# Side-chain changes in a nanobody designed against a molybdenum cofactor guanylyltransferase

The target is molybdenum cofactor guanylyltransferase from Psychromonas.

Target sequence: MKIAGIVLAGGLSSRMGQDKAKLQLAQQTLLARAVVLLEGLDLDKTFVSGFYPDFYCITDIYPQCGPIGGLHACVEALYEDYDALFILPVDMPLMGEPQCAGLLFEFKTHPQGVFYERAIFPMILPLTLSLKNHLTETLASAQKKDRSLYCLLNTLKIQPVNIIKQQDCRFHNSNTPDQWLSCLEIHQQLQNTKE

Starting nanobody, the binder (numbered sequentially along the chain): EVQLQASGGGLVQAGGSLRLSCAASGSSSRIIVMAWYRQSPGKERELVAKSIYDVTSYADSVKGRFTISNDAAKNTVDLQMNSLKPEDTAVYYCNAVSQRRIGPNFRTGDVWGQGTQVTVSS

Folding the sequences together gives this model.
Amino acid sequence: MKIAGIVLAGGLSSRMGQDKAKLQLAQQTLLARAVVLLEGLDLDKTFVSGFYPDFYCITDIYPQCGPIGGLHACVEALYEDYDALFILPVDMPLMGEPQCAGLLFEFKTHPQGVFYERAIFPMILPLTLSLKNHLTETLASAQKKDRSLYCLLNTLKIQPVNIIKQQDCRFHNSNTPDQWLSCLEIHQQLQNTKE
Amino acid sequence: EVQLQASGGGLVQAGGSLRLSCAASGSSSRIIVMAWYRQSPGKERELVAKSIYDVTSYADSVKGRFTISNDAAKNTVDLQMNSLKPEDTAVYYCNAVSQRRIGPNFRTGDVWGQGTQVTVSS
């Protein structure tokens, strides 16, 4: 099975007033950290959804459509060459290899696709005609309410995976200044306990 | 690189019909979206119809009167406009959005044709 890594960086709404993919944690951009994480997994090639010339990129076909727009462009690009996508957004800076490897393990049992419940991401989506058709019809529609990730996951019956309480901090987002500060504090605590 | 050539505009009486055609030429880029927009003087350009492969959608003001269709063999997209109204008077533009592979990367090409005038008289 040939699985591509996808970092969602360019199509997401930003409430930070700046490009959140370029925020730094431990002197690496969030984008670079996410790419390194995916490259450390048993995946094939890793791509960035967006325009970041230092990385392998897939730019949106429909700009300003949120994560669905980025997913659509990735499915269009990779449908013929890959079997599934492992998808991680840049705004989960505390995500670790154990959580990603755990999701890959669950995917072996649930080949229809898996995602972490409550957090939505990371997720693994098989590159099926149903996925391609859902994204095409969603983006052709005039109704923006159809563009939710929950609608996609529910329609395609993607299997939820529970988050273990001890891992909960790994799924924190960094979409607001307060969330970002919280991520920095948690990161420092994690570094202090893992040495 | 993709180039678009629009044709088929002109003057028509209210209630009449016109067929616009947009031909794509040049690069072998894979075209994902074909669309028609229009712009009246003093107004913003608005979407009239779009096609993502065989999935079509229309602005409410033209639904039931206009039909977008693709001809993959001729690499064209047409807009059949029936029951034309004076309010449909505008410059019509075709647009194509493509995805092309550049080494390991995939880039979006967003190209516009030259406008073609449609005038609907009372």
């Amino acid at each position: 099975m040939k699985i591509a890594g996808i970092v969602l960086a360019g199509g997401l709404s930003s409430r930070m007033g700046q490009d959140k993919a370029k925020l730094q944690l431990a002197q690496q951009t969030l984008l670079a950290r996410a790419v390194v994480l995916l490259e450390g997994l048993d995946l094939d090639k890793t791509f960035v959804s967006g325009f970041y010339p230092d990385f392998y990129c897939i730019t949106d076909i429909y700009p300003q459509c949120g994560p669905i727009g980025g997913l659509h462009a990735c499915v269009e690009a990779l449908y013929e060459d890959y079997d599934a996508l492992f998808i991680l957004p840049v705004d989960m800076p505390l995500m670790g290899e154990p959580q990603c490897a755990g999701l890959l393990f669950e995917f072996k049992t649930h080949p229809q696709g898996v995602f972490y419940e409550r957090a939505i991401f990371p997720m693994i989506l098989p590159l099926t005609l149903s996925l391609k058709n859902h994204l095409t019809e969603t983006l052709a529609s005039a109704q923006k309410k159809d563009r939710s990730l929950y609608c996609l996951l529910n329609t395609l019956k993607i299997q939820p995976v529970n988050i273990i309480k001890q891992q909960d901090c790994r799924f924190h987002n960094s979409n607001t200044p307060d969330q970002w500060l919280s991520c920095l504090e948690i990161h420092q605590q994690l570094q202090n306990t893992k040495e | 690189e993709v180039q678009l050539q629009a044709s088929g505009g002109g003057l028509v009486q209210a209630g009449g019909s016109l067929r616009l055609s947009c031909a794509a030429s040049g690069s072998s880029s894979r075209i994902i979206v074909m669309a028609w927009y229009r712009q009246s003087p003093g107004k913003e350009r608005e979407l009239v119809a779009k096609s993502i492969y065989d999935v079509t959608s229309y602005a409410d003001s033209v639904k039931g009167r206009f039909t977008i269709s693709n001809d993959a063999a001729k690499n064209t997209v047409d807009l059949q406009m029936n029951s034309l109204k004076p309010e449909d008077t505008a410059v019509y533009y075709c647009n194509a959005v493509s995805q092309r592979r550049i080494g390991p990367n995939f880039r979006t090409g967003d190209v516009w044709g030259q406008g073609t005038q449609v005038t609907v008289s009372s």

Every structure and binding outcome described here is a computational prediction, not a measurement.

## Contacts with target I61, Y62 and E76

The mutant combining I32Y in CDR1 with Q99F in CDR3 is strongly disfavored by the calculation relative to the starting design, which is the first incumbent. In the incumbent, I32 rests against target I61 and E76, while Q99 lies against target E76 and A77 and hydrogen-bonds to the backbone of A73 and A77. The mutant yields no reliable model of the complex. Phenylalanine cannot replace the hydrogen bonds of an amide, and tyrosine may crowd position 32, but the two effects cannot be separated.

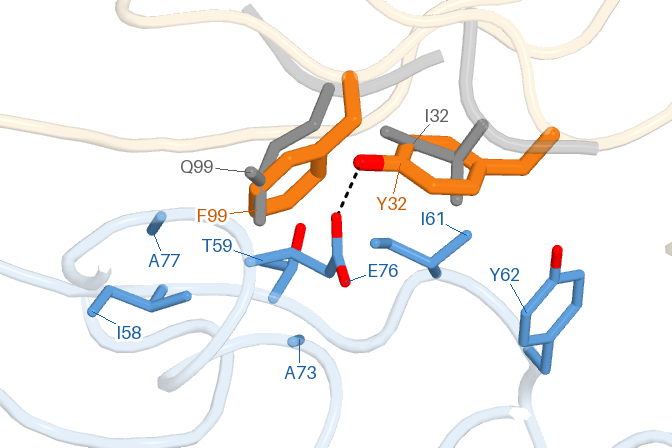
Q99F and I32Y near target I61, A73, E76 and A77, with old side chains in gray, new ones in orange and target residues in blue. In every panel, a dashed line is a polar contact in that particular model; the description keeps to bonds found in a majority of the models.

Y53F in CDR2 with R107A in CDR3 is also heavily disfavored. Binder Y53 touches target E76 and hydrogen-bonds to it, and binder R107 lies against target F51. The changes remove the hydroxyl from one side chain and nearly all of the other, and the binder is no longer placed with confidence. Either loss could be responsible.

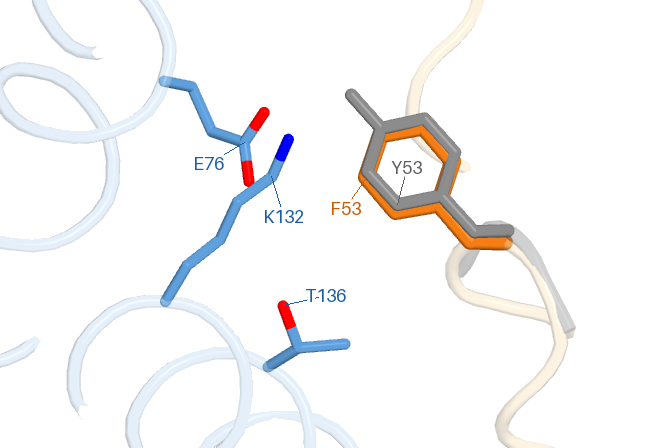
Y53F with target E76, K132 and T136.

For V33W with I52W, the calculation goes strongly against the mutant. Binder V33 contacts target Y62, and I52 sits among target Y62, T136, L139 and A140. No dependable pose emerges with the tryptophans. Because both original residues meet the same tyrosine, a plausible reading is that this region cannot hold two large rings.

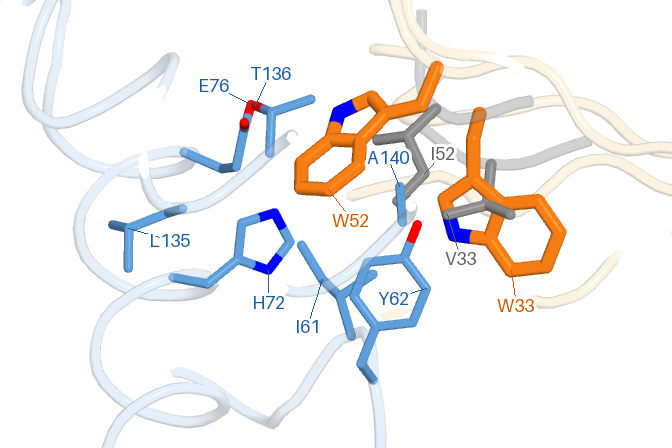
I52W and V33W near target I61, Y62, T136 and A140.

## The target segments around C57 and A140

S57M in CDR2 paired with N105V in CDR3 is disfavored by a wide margin. Binder S57 hydrogen-bonds to the backbone of target A140, and binder N105 to that of target C57. Both replacements are nonpolar, so neither side chain can serve an exposed peptide group in this way. That may explain why no credible complex is predicted.

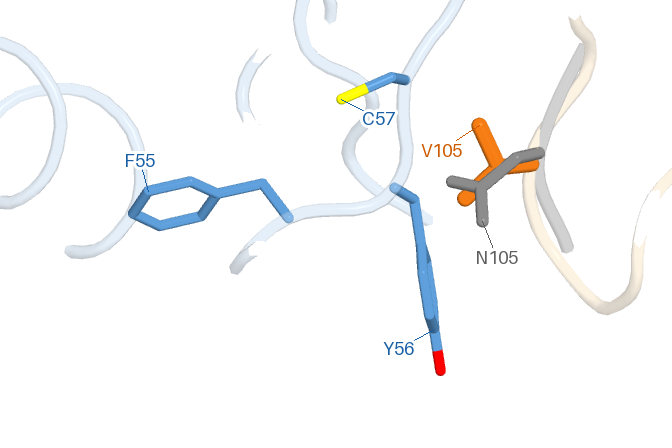
N105V, laid onto the incumbent's pose, with target F55, Y56 and C57.

The calculation strongly disfavors R30S in CDR1 combined with N105R. In the incumbent, R30 forms a salt bridge with target E76 and hydrogen-bonds to its backbone. Serine has neither the charge nor the reach for this role, while arginine at 105 puts a long, charged chain where a short amide meets target C57. The binder's position becomes uncertain, and either change may be the cause.

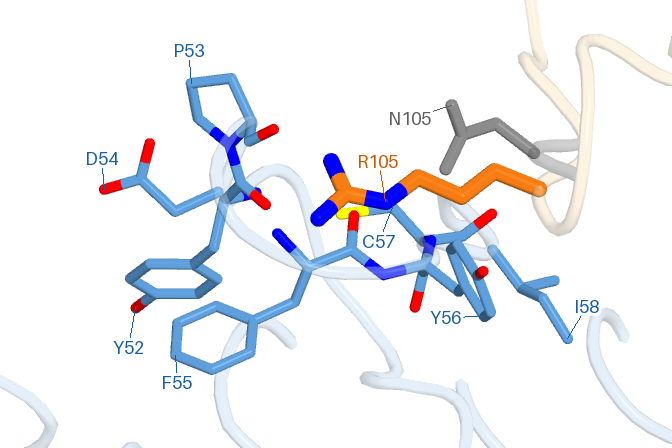
N105R, laid onto the incumbent's pose, beside the target stretch from Y52 to I58.

A mutant carrying Y53R and F106L is likewise sharply disfavored and has no well-defined pose. Binder F106 lies against target F47, I58, A77 and L78, and its main chain pairs with that of target C57 and T59. Leucine could keep the main-chain bonds but would probably fill this hydrophobic site less fully. Arginine at 53 complements target E76 in charge, yet may be too long or flexible for the position.

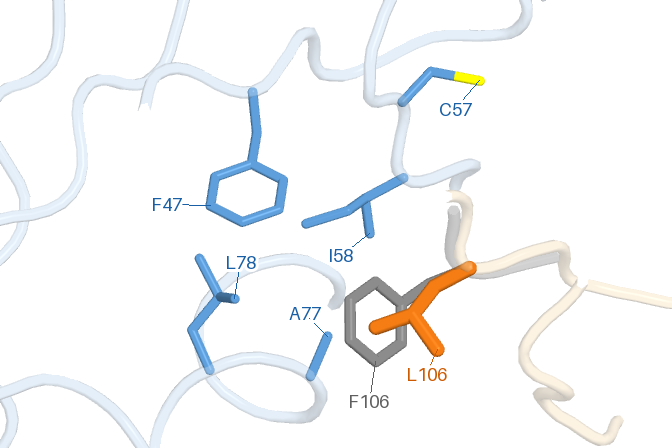
F106L among target F47, C57, I58, A77 and L78.

Two CDR2 changes, I52R and V55A, are together strongly disfavored, again without a trustworthy model. Binder V55 covers target T136, E137 and A140, next to the patch occupied by I52. The pair probably places a charge against largely nonpolar surface while trimming the neighboring hydrophobic contact.

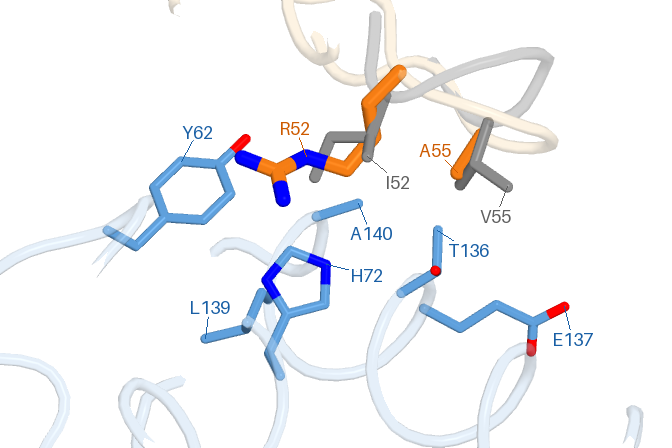
I52R and V55A, laid onto the incumbent's pose, near target Y62, T136, E137, L139 and A140.

The Y58I and N105S mutant is favored by the calculation and becomes the incumbent. Binder Y58 has no consistent contact with the target, and the isoleucine that replaces it only grazes target A142. S105 keeps the hydrogen bond to the backbone of target C57 and also packs against that residue, although binder T108 gives up a hydrogen bond to the backbone of target T59. A smaller polar side chain may fit more closely at 105, but the gain belongs to the pair.

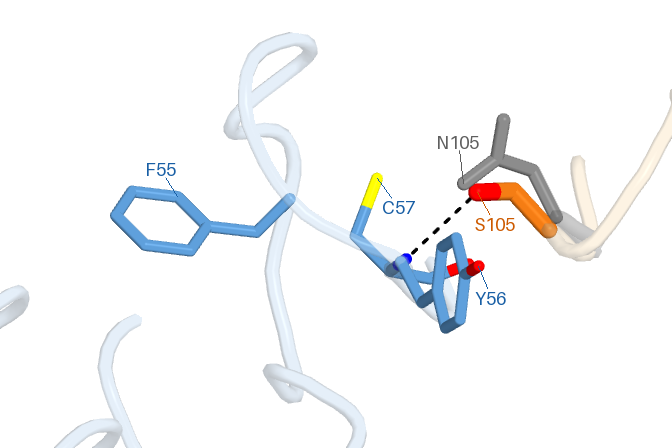
N105S with target F55, Y56 and C57.

On this background, Y53Q with S105L is heavily disfavored, and no convincing pose is found. Glutamine could in principle hydrogen-bond to target E76, but it lacks the flat ring that Y53 sets against it. Leucine removes the hydroxyl facing target C57. Valine, arginine and leucine at 105 all occur in disfavored mutants, which suggests a need for a short polar residue, though none is tested alone.

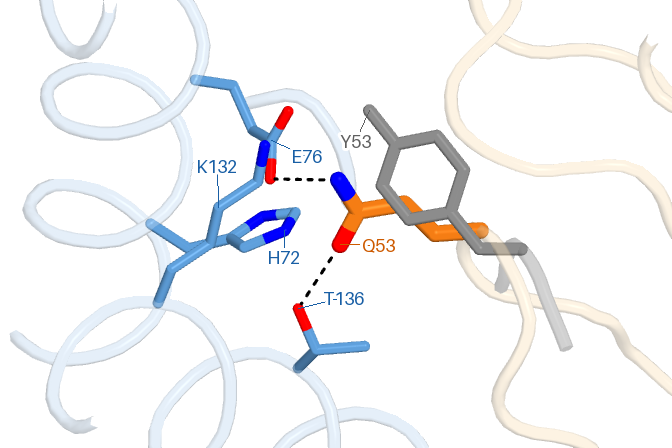
Y53Q near target H72, E76, K132 and T136.

## The region between target Y62 and E76

V33I together with Y53H is strongly favored by the calculation, and both changes are carried forward. Binder I33 retains the contact with target Y62 and extends to I61, while H53 preserves the hydrogen bond and packing with target E76. Elsewhere in the binder, K50 gains a hydrogen bond to target Y62, and V97 and Q99 pick up packing against target I61.

One added carbon at 33 appears to fill space that tryptophan may overfill. Histidine, like tyrosine, combines a ring with a hydrogen-bonding group, which phenylalanine, arginine and glutamine do not. The share of each change in the improvement is unknown.

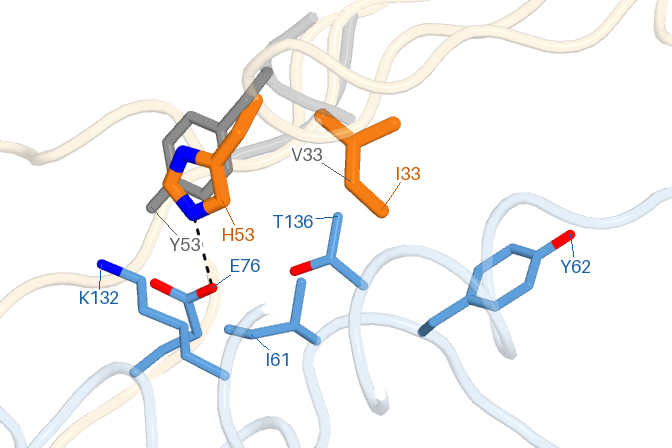
Y53H and V33I near target I61, Y62, E76, K132 and T136.

Introducing R30H and Q99Y gives a strongly disfavored mutant that cannot be docked with confidence. Histidine is shorter than arginine and mostly neutral, making it a poor substitute in the salt bridge with target E76. Binder Q99 now lies against target I61, E76 and A77 while bonding to the backbone of A73 and A77. Tyrosine fares no better there than phenylalanine, so a rigid ring may not suit the site, although each accompanies a CDR1 change.

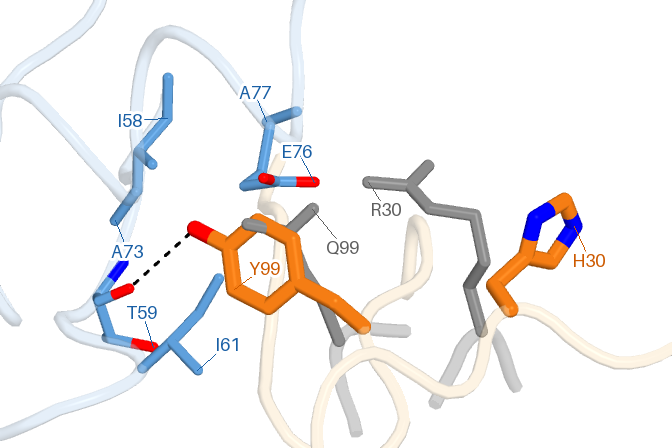
Q99Y and R30H near target I61, A73, E76 and A77.

## CDR2 and CDR3 contacts along the target loops

The conservative pair S57T and S105T is disfavored by the calculation, though less severely. Binder T57 keeps the hydrogen bond to the backbone of target A140. T105 still touches target C57 but no longer hydrogen-bonds to it, perhaps because the added methyl group restricts how the hydroxyl can point. This is the likelier source of the decline, although an effect of T57 is not excluded.

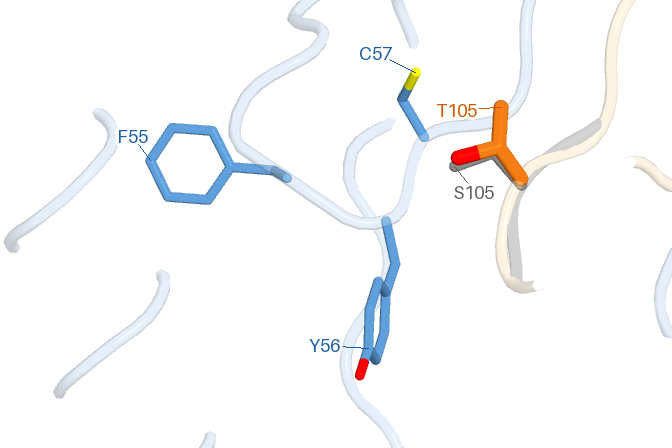
S105T with target F55, Y56 and C57.

A59W with R107Y is favored, and this mutant replaces the incumbent. Binder A59 makes no lasting contact, whereas W59 reaches target A142. At 107, arginine touches only target F51, while tyrosine lies against F51, C57 and T59. Both rings add contact surface, which probably accounts for the better predicted binding, but neither is tested separately.

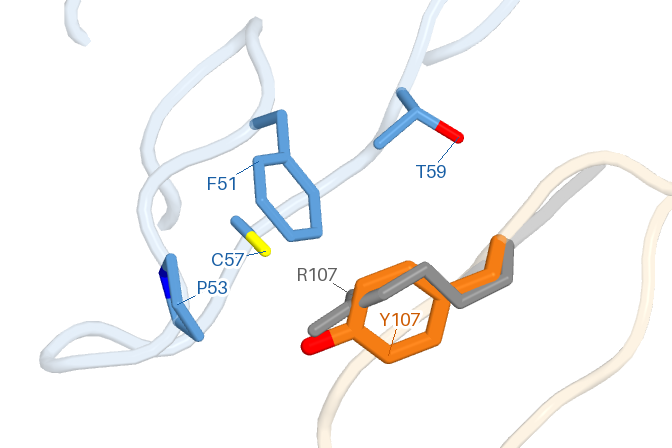
R107Y near target F51, P53, C57 and T59.

The combination of V55A and T108H is strongly disfavored by the calculation. Binder A55 loses the contacts that valine makes with target T136, E137 and A140. H108 retains main-chain bonding at target T59 and adds packing on I61, but gives up the hydrogen bonds to the T59 side chain and the D60 backbone.

The disturbance also reaches CDR1, where R30 loses its salt bridge and backbone bond with target E76, and I32 no longer touches that residue. This suggests a shift in how the binder sits. V55A appears in two disfavored mutants, each time with a second change that could be responsible.

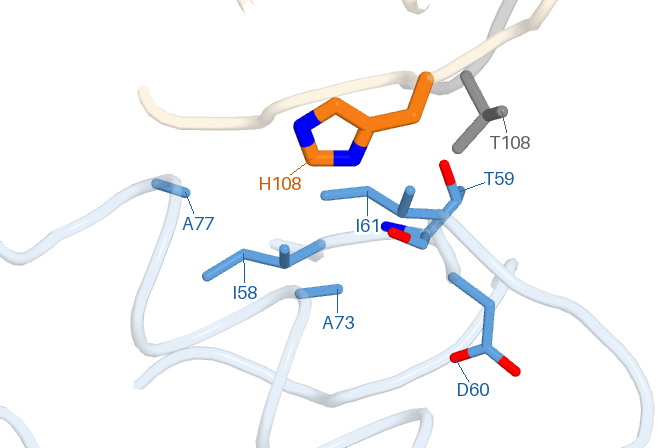
T108H near target T59, D60 and I61.

With W59Y and P104M, the calculation shows no clear preference, and the incumbent stays. Binder Y59 contacts target A142 as tryptophan does. M104 keeps proline's contact with target Y56 and adds K45 and F47, and binder R101 is no longer close to the like charge of target K45. These apparent gains bring no net benefit, and the contacts do not explain why.

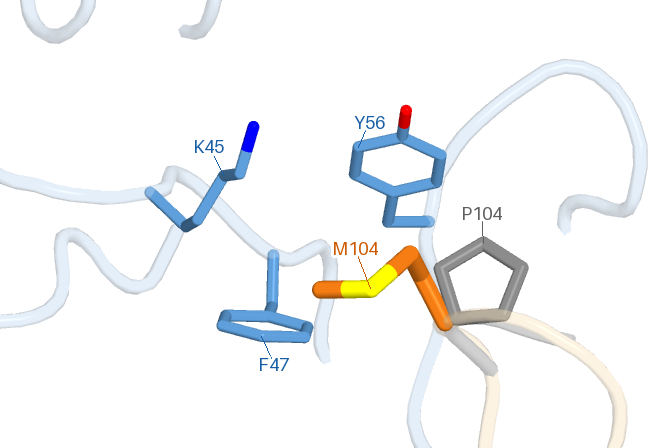
P104M with target K45, F47 and Y56.

## The resulting interface and what the predictions favor

The best design carries V33I, Y53H, Y58I, A59W, N105S and R107Y. The calculation strongly favors it over the starting design and models its interface with confidence.

Final sequence: EVQLQASGGGLVQAGGSLRLSCAASGSSSRIIIMAWYRQSPGKERELVAKSIHDVTSIWDSVKGRFTISNDAAKNTVDLQMNSLKPEDTAVYYCNAVSQRRIGPSFYTGDVWGQGTQVTVSS

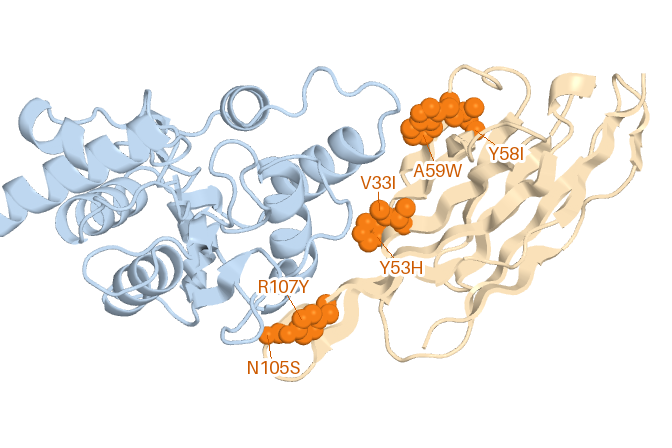
The whole final complex, with the target in pale blue, the binder in pale orange and side chains that differ from the start as orange spheres.

Because the changes come in pairs, the preferences at individual positions are inferences. Around target E76, the predictions favor arginine at binder position 30, a hydrogen-bonding ring at 53 (histidine in the best design), and glutamine at 99 to meet the backbone of target A73 and A77. The nonpolar surface formed by target I61, Y62, T136, L139 and A140 suits medium-sized branched side chains, namely binder I32, I33, I52, V55 and V97, with K50 supplying polar contacts.

Along target C57 to D60, the favored CDR3 arrangement has a small hydrogen-bonding serine at 105, phenylalanine at 106 against target I58, A77 and L78, and threonine at 108. Binder S57 similarly serves the backbone of target A140. Aromatic side chains are accommodated at 107, beside target F51, and at 59, beside target A142, where tryptophan and tyrosine make the same contact.

The predictions argue against large rings at binder positions 32, 33, 52 and 99, a charge at 52, and a smaller side chain at 55 or 106. They also argue against long, branched or nonpolar residues at 105, and against changes that sacrifice the polar contacts with target E76, T59 and D60.